Designing an antibody Fv against a DUF3244 domain-containing protein

The target is a DUF3244 domain-containing protein from Prevotella sp. P3-122: MDIYLHFDRTFTELGGVVRTPPAPISVTQSDHVFTFAEYLAGETIEVVSDDTIVYTSIIGEDGTVVVPDDLTGDFTLVLYVGDKMYSAEVEL

The starting Fv, with its heavy chain (HC) and light chain (LC) each numbered sequentially: VH: QVQLQESGPGLVKPSQTLSLSCTVSGGSITGSPSFWSWIRQYPGKGLEWIGYIFHNGKTKYNPSLKSRITISQHTSENQFSLKLNSVTVADTAVYYCARLKPDLRDRETTAIWGQGTMVTVSS VL: QSVLTQPPSASGSPGQSVTISCTGTSSFDIDDYYVSWYQHHPGKAPKLIISENNKRPSGVPDRFSGSKSGNTASLTVSGLQAEDEAEYYCSSADSTEGLVFGGGTKLTVL

Folding the sequences together gives this model.
């Protein structure tokens, strides 16, 4: 399933946002496996529940992140690329 | 509920380094996405942003003060700190620490400030 | 001086409405940025009352409202109460200046 991480207009580097945000980043989700484009290898992701970071990982060289199976329900997936923050709501 | 408390000396001599700590309780400084910020107010004047440290350790500083600022995390003490080098009487102010963040689920911005600490720069 | 201009003072009687303006410059045009508003009672911590131009954080009374048109943002306090007497600051940000505050407006409730 393809999901789109949107640039967070209120959560930029300083909380200020220009009107034209960067394009969303496409990610493929299969169960607890998220597959990113390989150029994103080494970038950090966070899984957030009710404003708490419950998991953090670095995107693998093959573009994959495997989220622990015991995380179930609704979460926010957050990706950091340089000084930019992208997010989407996901179900695990 | 997250709470912030500033601490440090109230009196600093000119040319010295001002060092302040912000102790965070009710939440971890790395446990949620947040800008851990320092802001000051000169007596009878407006607010001036000094800088922040993001929960992941990245910093940004006010360009007018940048050469004199260091903001650091102290994760084991759940604190973040401000060092301001080479102070003058113009740095006399009430110094606030603050957590600035949007709520990712509701996309609501929140801000929680400390009570402030007065720092006087005088001989 | 700040790149955000506010009137230094404003006043109104209990029950009235007051509007406080916040204007950018030609080089810092706030049409392009979100504006926030803070309430500051002397001796206390500042409090965020409006974010993203017009959104009220939880716990802020609905008599506080914000708007923005072009290079000017406005805070309106309706149904004035004695406790609304405070300093009010607009705030914005960009990637170059970082976080900026207006000069502040002292609101007096007559």
């Amino acid at each position: 399933m393809d999901i789109y991480l949107h640039f967070d207009r209120t959560f930029t580097e300083l909380g200020g946002v220009v009107r034209t945000p960067p394009a969303p980043i496409s990610v493929t989700q299969s169960d607890h496996v998220f597959t990113f484009a390989e150029y994103l290898a080494g970038e950090t992701i966070e899984v957030v529940s009710d404003d708490t970071i419950v998991y953090t990982s670095i995107i693998g060289e093959d573009g994959t992140v495997v989220v622990p199976d015991d995380l179930t329900g609704d979460f926010t997936l957050v990706l950091y690329v340089g000084d930019k923050m992208y997010s989407a709501e996901v179900e695990l | 509920q997250v709470q912030l408390q500033e601490s440090g000396p109230g009196l600093v001599k000119p040319s010295q380094t001002l060092s302040l700590s912000c102790t965070v309780s009710g939440g971890s400084i790395t446990g949620s996405p947040s800008f851990w910020s320092w802001i000051r107010q000169y007596p009878g004047k407006g607010l001036e942003w000094i800088g922040y440290i993001f929960h992941n350790g990245k910093t940004k500083y006010n360009p007018s003060l940048k050469s004199r600022i260091t903001i650091s995390q102290h994760t084991s003490e759940n604190q973040f700190s401000l060092k301001l080098n080479s102070v003058t009487v113009a740095d006399t102010a009430v110094y606030y620490c603050a957590r600035l963040k949007p709520d990712l689920r509701d996309r609501e911005t929140t801000a929680i400030w400390g009570q402030g600490t007065m720092v006087t720069v005088s001989s | 001086q700040s790149v955000l201009t506010q009137p230094p003072s404003a006043s109104g009687s209990p029950g009235q409405s007051v509007t406080i303006s916040c204007t950018g410059t030609s080089s810092f045009d706030i049409d392009d940025y979100y504006v926030s508003w803070y309430q500051h009672h002397p001796g206390k911590a500042p409090k965020l009352i409006i974010s993203e131009n017009n959104k009220r954080p939880s716990g802020v009374p609905d008599r506080f409202s914000g708007s923005k048109s072009g290079n000017t943002a406005s805070l309106t306090v309706s149904g004035l109460q004695a406790e609304d007497e405070a300093e009010y600051y607009c705030s914005s940000a960009d990637s170059t200046e970082g976080l900026v505050f207006g000069g502040g407006t002292k609101l007096t409730v007559l």

All structures and binding effects described here are predicted by computation, and none has been measured.

1. Q: HC P102, in CDR-H3, lies against T10 and F11 on the target's helix. How does HC P102I compare with the starting design, the first parent? A: It is predicted to improve binding and becomes the parent. Isoleucine keeps the same partners, while the backbone of HC L104 gains a hydrogen bond to target D51 and HC D103 moves against that like-charged residue. Releasing the proline's constraint may let the loop settle while keeping a nonpolar group on F11.

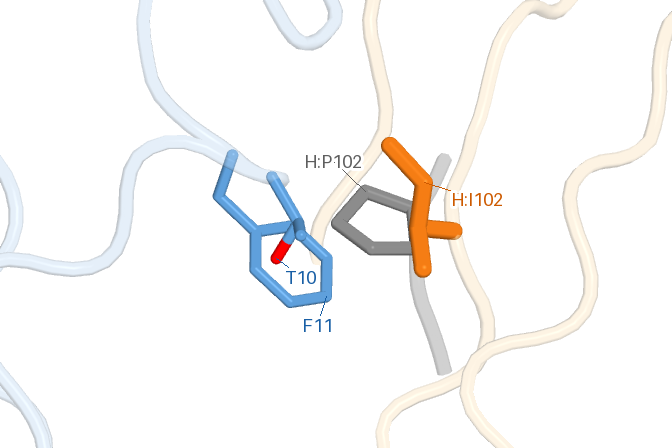
HC P102I beside target T10 and F11, with the old side chain gray, the new one orange and target residues blue. In every panel, a dashed line is a polar contact in that particular model; the text counts only contacts that most of the models share.

2. Q: In the CDR1 loops, HC S32 contacts target D51, and LC Y34 contacts target R9 and G15. What do HC S32T and LC Y34R do together? A: The variant ranks level with the parent, which stays. The threonine only grazes target D51 and I53, and the arginine hydrogen-bonds to target T10. Gains and losses may cancel, but the two changes cannot be judged separately.

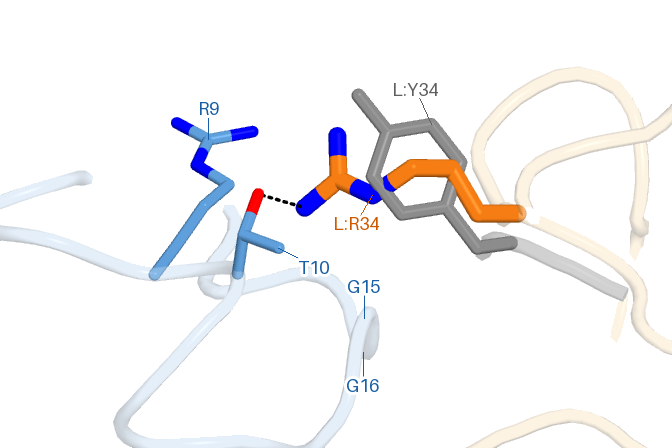
LC Y34R with target R9, T10, G15 and G16.

3. Q: HC R107, in CDR-H3, forms a salt bridge with target D8. What follows from HC R107S? A: The variant underperforms in silico and is dropped. Serine merely brushes target T10. Short and uncharged, it cannot replace the ion pair, which probably explains the decline.

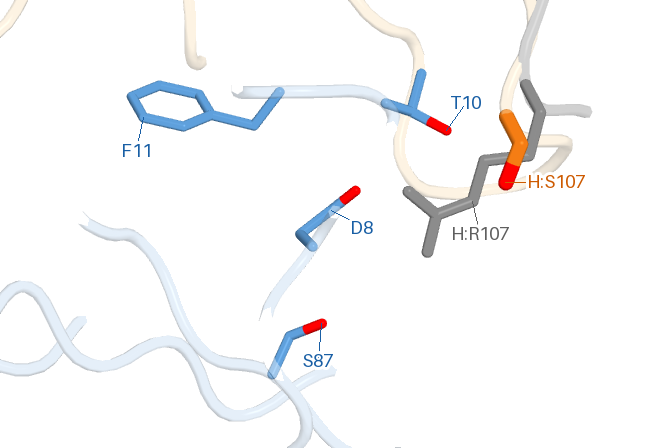
HC R107S with target D8, T10, F11 and S87.

4. Q: HC P33, in CDR-H1, rests on target F11 and I53, and HC L100, in CDR-H3, on target L14. How does HC P33I with HC L100Y fare? A: The pair scores above the parent, and both changes carry forward. Isoleucine reaches I53, V78 and M85, a hydrophobic patch on the target's strands that should suit a branched nonpolar side chain. Tyrosine stays on L14. HC R105 gains a salt bridge with target D50 and HC L104 meets target T76, though several contacts with target D51 lapse. This variant alone cannot divide the credit.

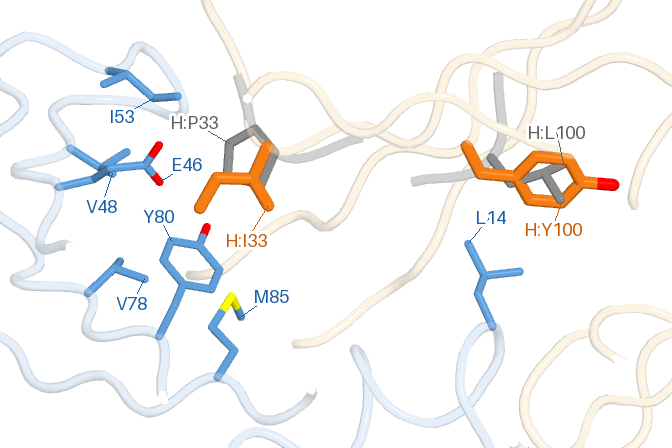
HC P33I and HC L100Y with target L14, I53, V78, M85 and nearby residues.

5. Q: LC Y34 now makes only glancing contact with target R9. What is the effect of LC Y34K? A: This change is predicted to boost binding and joins the parent. Lysine lies along target E13 and forms a salt bridge with it. LC S95 gains a backbone hydrogen bond with target G15, LC L99 meets target L14, and HC L104 recovers its bond to target D51. The ion pair plausibly helps seat the light chain. Charge alone may not suffice, since the arginine in variant 2 went to T10 instead.

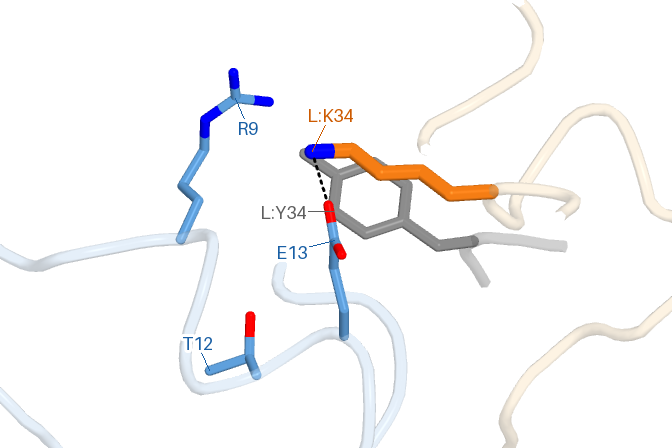
LC Y34K with target R9, T12 and E13.

6. Q: LC A93, in CDR-L3, sits against target L14. What does LC A93S do? A: The ranking holds steady, and the parent is kept. Serine still touches L14 and hydrogen-bonds to the backbone of target E13. That bond may only repay the cost of taking a hydroxyl out of water.

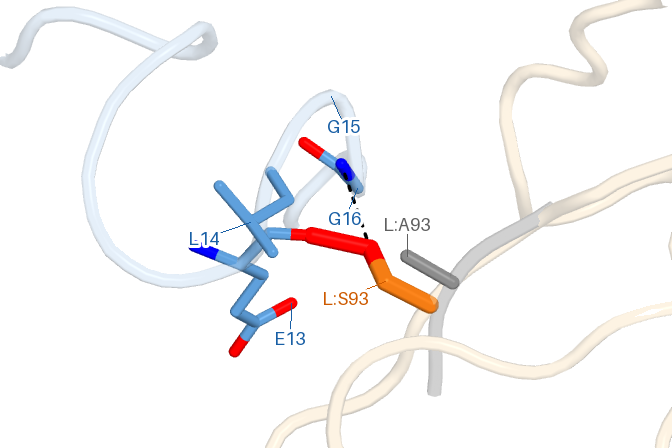
LC A93S with target E13, L14, G15 and G16.

7. Q: LC E52, in CDR-L2, is close to the like-charged target E13. How does LC E52Q compare? A: Predicted binding is essentially unchanged, so glutamate stays. Glutamine rests against E13, and HC T109 picks up target L14. The repulsion was perhaps mild, with the positive LC K34 nearby to offset it.

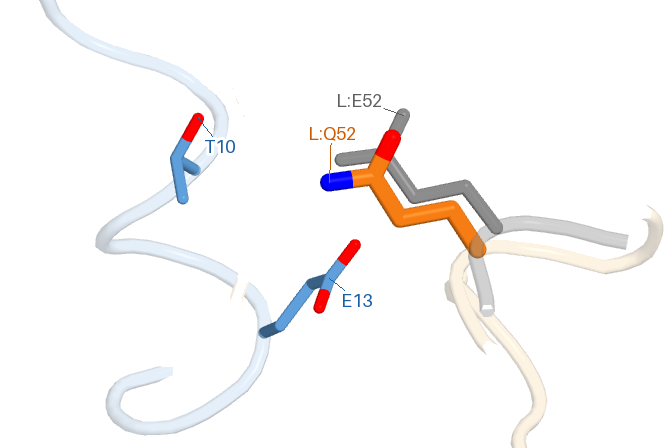
LC E52Q with target T10 and E13.

8. Q: LC K34 pairs with target E13, and LC A93 touches target L14. What happens with LC K34Y plus LC A93S? A: The combination ranks lower and is set aside. The pose shifts, with tyrosine lying along target G15 through V18 and serine bonding to the G15 backbone. CDR-H2 gains contacts with target F11 and T12, but HC I102 leaves target T10, F11 and M85. Since the serine alone was neutral, losing the lysine is the likelier cause.

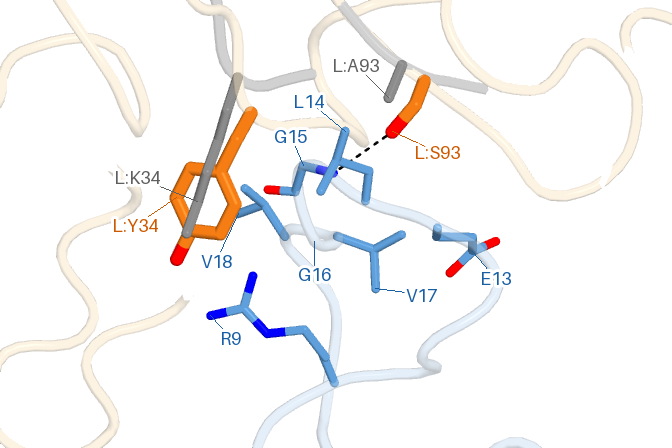
LC K34Y and LC A93S with target R9 and E13 through V18.

9. Q: HC F35, in CDR-H1, covers target F11 and L14, while HC D103 sits near the like-charged target D51. What comes of HC F35Y with HC D103Q? A: The variant scores about the same, and neither change is kept. Tyrosine retains both contacts and hydrogen-bonds to the F11 backbone, while glutamine hardly reaches D51. CDR-H2 gains contacts around the helix, but HC I102 loses target T10 and F11, so the result looks like an even trade.

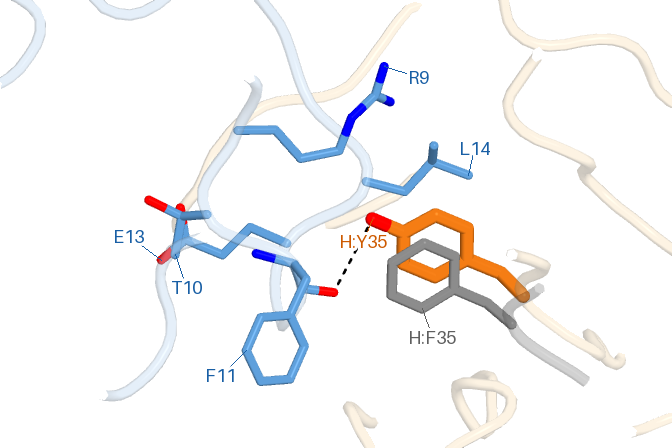
HC F35Y with target R9, T10, F11, E13 and L14.

10. Q: HC I33 contacts target I53, V78 and M85. What does the reversion HC I33P do? A: It is predicted to impair binding severely, and isoleucine stays. Proline keeps only I53, the pose shifts, and HC I102 and HC L104 lose their holds on the target's helix and D51, respectively. Filling the hydrophobic patch appears to anchor the wider interface, which supports a real role for isoleucine in variant 4.

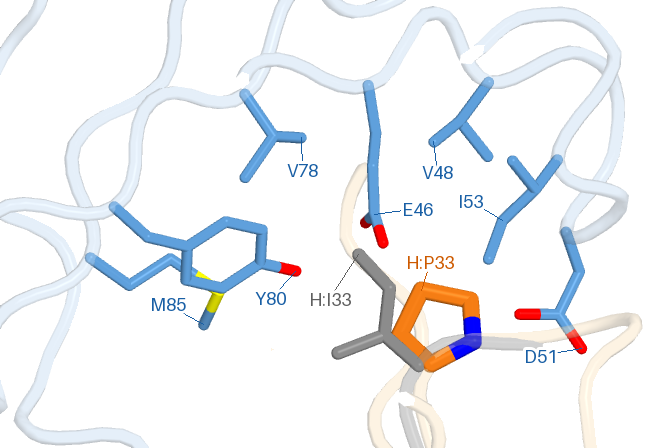
HC I33P with target I53, V78, M85 and their neighbors.

11. Q: HC E108, in CDR-H3, just skims target T10. How does HC E108Y fare? A: It ties with the parent in silico and is not adopted. Tyrosine also only skims T10, and LC L99 loses target L14. This position seems too peripheral for a large ring to find useful surface.

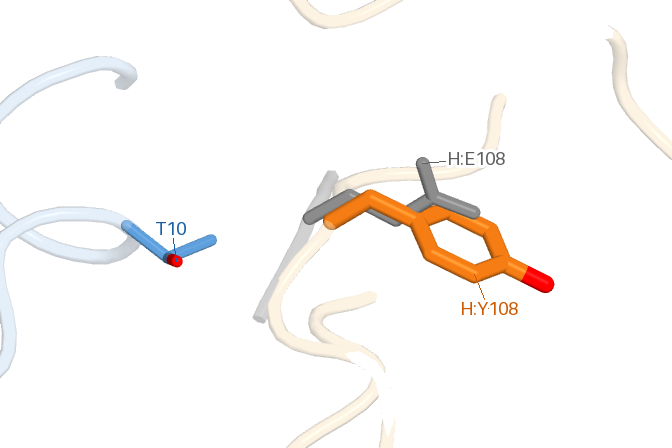
HC E108Y with target T10.

12. Q: HC F35 lies on target F11 and L14, and LC K34 forms its salt bridge with target E13. What results from HC F35Y with LC K34Y? A: The variant ranks alongside the parent, which remains. HC Y35 again bonds to the F11 backbone, LC Y34 moves to target G16 and V18, and HC I102 comes off the helix. The new bond and added CDR-H2 contacts may offset the lost salt bridge. The lysine's advantage thus seems to depend on the surrounding residues.

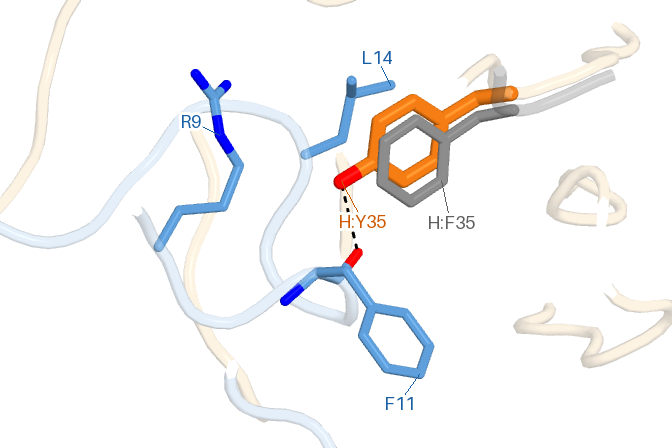
HC F35Y with target R9, F11 and L14.

13. Q: HC Y100 leans on target L14. What is the effect of the reversion HC Y100L? A: It is predicted to diminish binding, so tyrosine is retained. Leucine still touches L14, leaving the direct contact uninformative. Elsewhere, HC I102 loses target M85, HC L104 its bond to target D51, and LC L99 target L14. The larger ring may brace the neighboring loops, and both changes in variant 4 now appear useful.

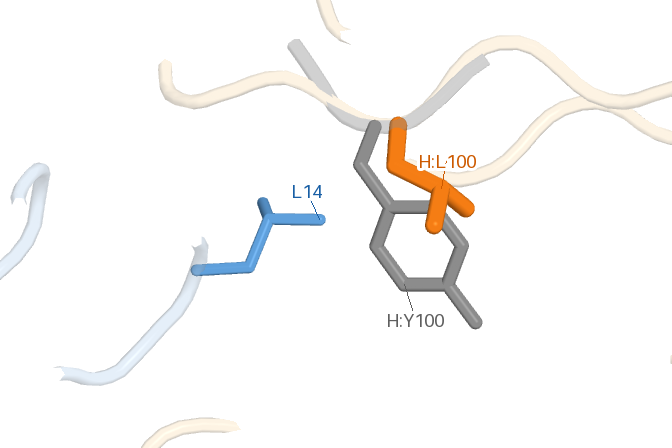
HC Y100L with target L14.

14. Q: HC F35 spans target F11 and L14. What does HC F35A do? A: The ranking scarcely moves, and the parent stands. Alanine keeps only L14 and the pose shifts. HC Y52 gains target L14 and HC K60 gains target T12, while HC F54 leaves target Y80 and HC H55 loses its packing on target E46. The rearrangement may compensate for the missing ring, though the contacts do not fully explain the tie.

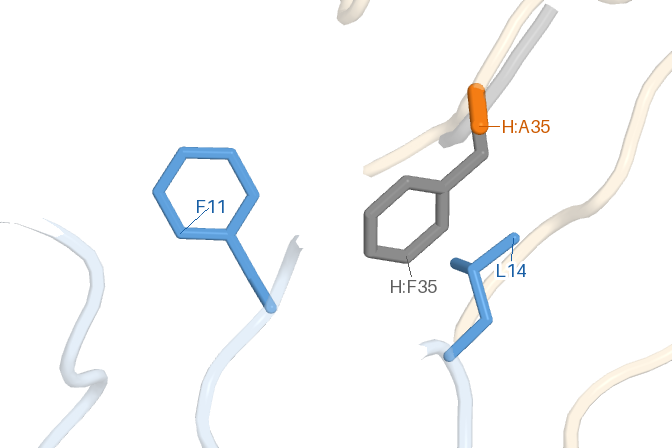
HC F35A with target F11 and L14.

15. Q: HC F54, in CDR-H2, contacts target F11 and Y80, and LC G98, in CDR-L3, grazes target L14. How does HC F54I with LC G98A compare? A: It scores far below the parent and is discarded. Isoleucine scarcely reaches Y80, alanine has no lasting contact, and the pose shifts, bringing LC E97 near the like-charged target D83. Losing a ring that spans two aromatic residues is a plausible cause, but replacing glycine could also strain CDR-L3. Neither change is tested alone.

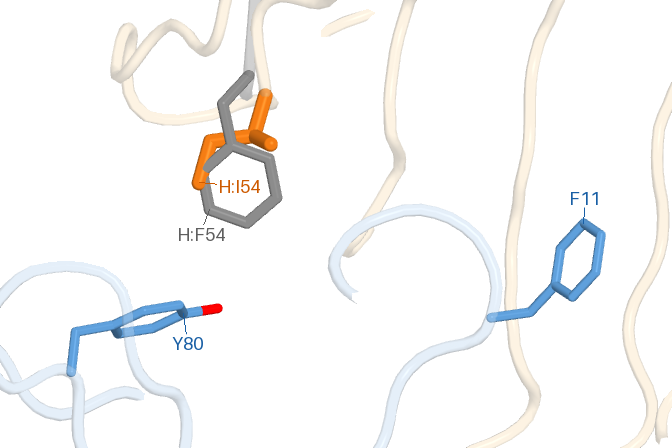
HC F54I with target F11 and Y80.

16. Q: LC D94, in CDR-L3, lightly touches target L14, G15 and G16. What follows from LC D94A? A: No clear change in binding is predicted, and aspartate stays. Alanine makes no stable contact, and LC S95 loses its backbone bond with G15. These edge contacts apparently contribute little.

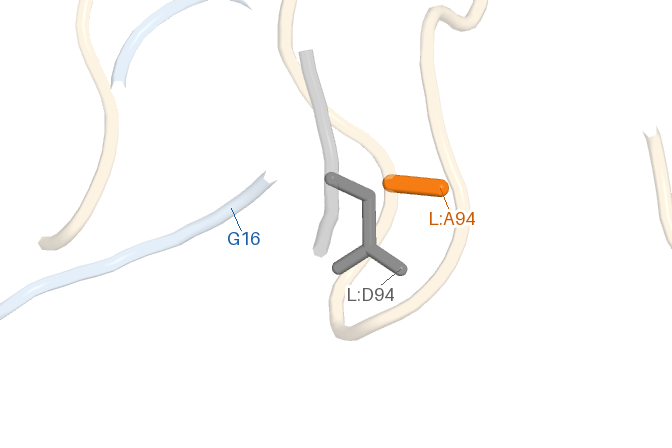
LC D94A with target G16.

The best design overall is variant 5, carrying HC P33I, HC L100Y, HC P102I and LC Y34K. It ranks far above the start and has a confidently predicted interface. Its sequence is: VH: QVQLQESGPGLVKPSQTLSLSCTVSGGSITGSISFWSWIRQYPGKGLEWIGYIFHNGKTKYNPSLKSRITISQHTSENQFSLKLNSVTVADTAVYYCARYKIDLRDRETTAIWGQGTMVTVSS VL: QSVLTQPPSASGSPGQSVTISCTGTSSFDIDDYKVSWYQHHPGKAPKLIISENNKRPSGVPDRFSGSKSGNTASLTVSGLQAEDEAEYYCSSADSTEGLVFGGGTKLTVL

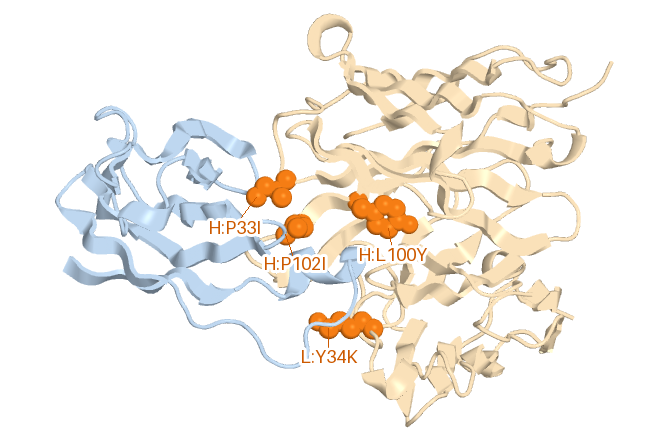
The final complex, with the target pale blue, the binder pale orange and side chains that differ from the start as orange spheres.

For this target, the predictions favor nonpolar coverage of both the helix and the strands. The clearest preference is for a branched hydrophobic side chain at HC 33, reaching target I53, V78 and M85. Isoleucine at HC 102 suits target T10, F11 and M85, and tyrosine at HC 100 is preferred to leucine beside target L14. An aromatic ring at HC 54, spanning target F11 and Y80, looks worth keeping, although that evidence comes from a paired change.

Around this core, the predictions favor positive residues that reach the target's acids: lysine at LC 34 for E13, and arginine at HC 107, whose bridge to D8 appears in an earlier parent but not among the final contacts. They disfavor proline at HC 33 or HC 102, and HC F54I combined with LC G98A. HC 35 tolerates different side chains, while adding hydroxyls, neutralizing nearby like charges and enlarging a peripheral residue bring no clear predicted gain in these variants.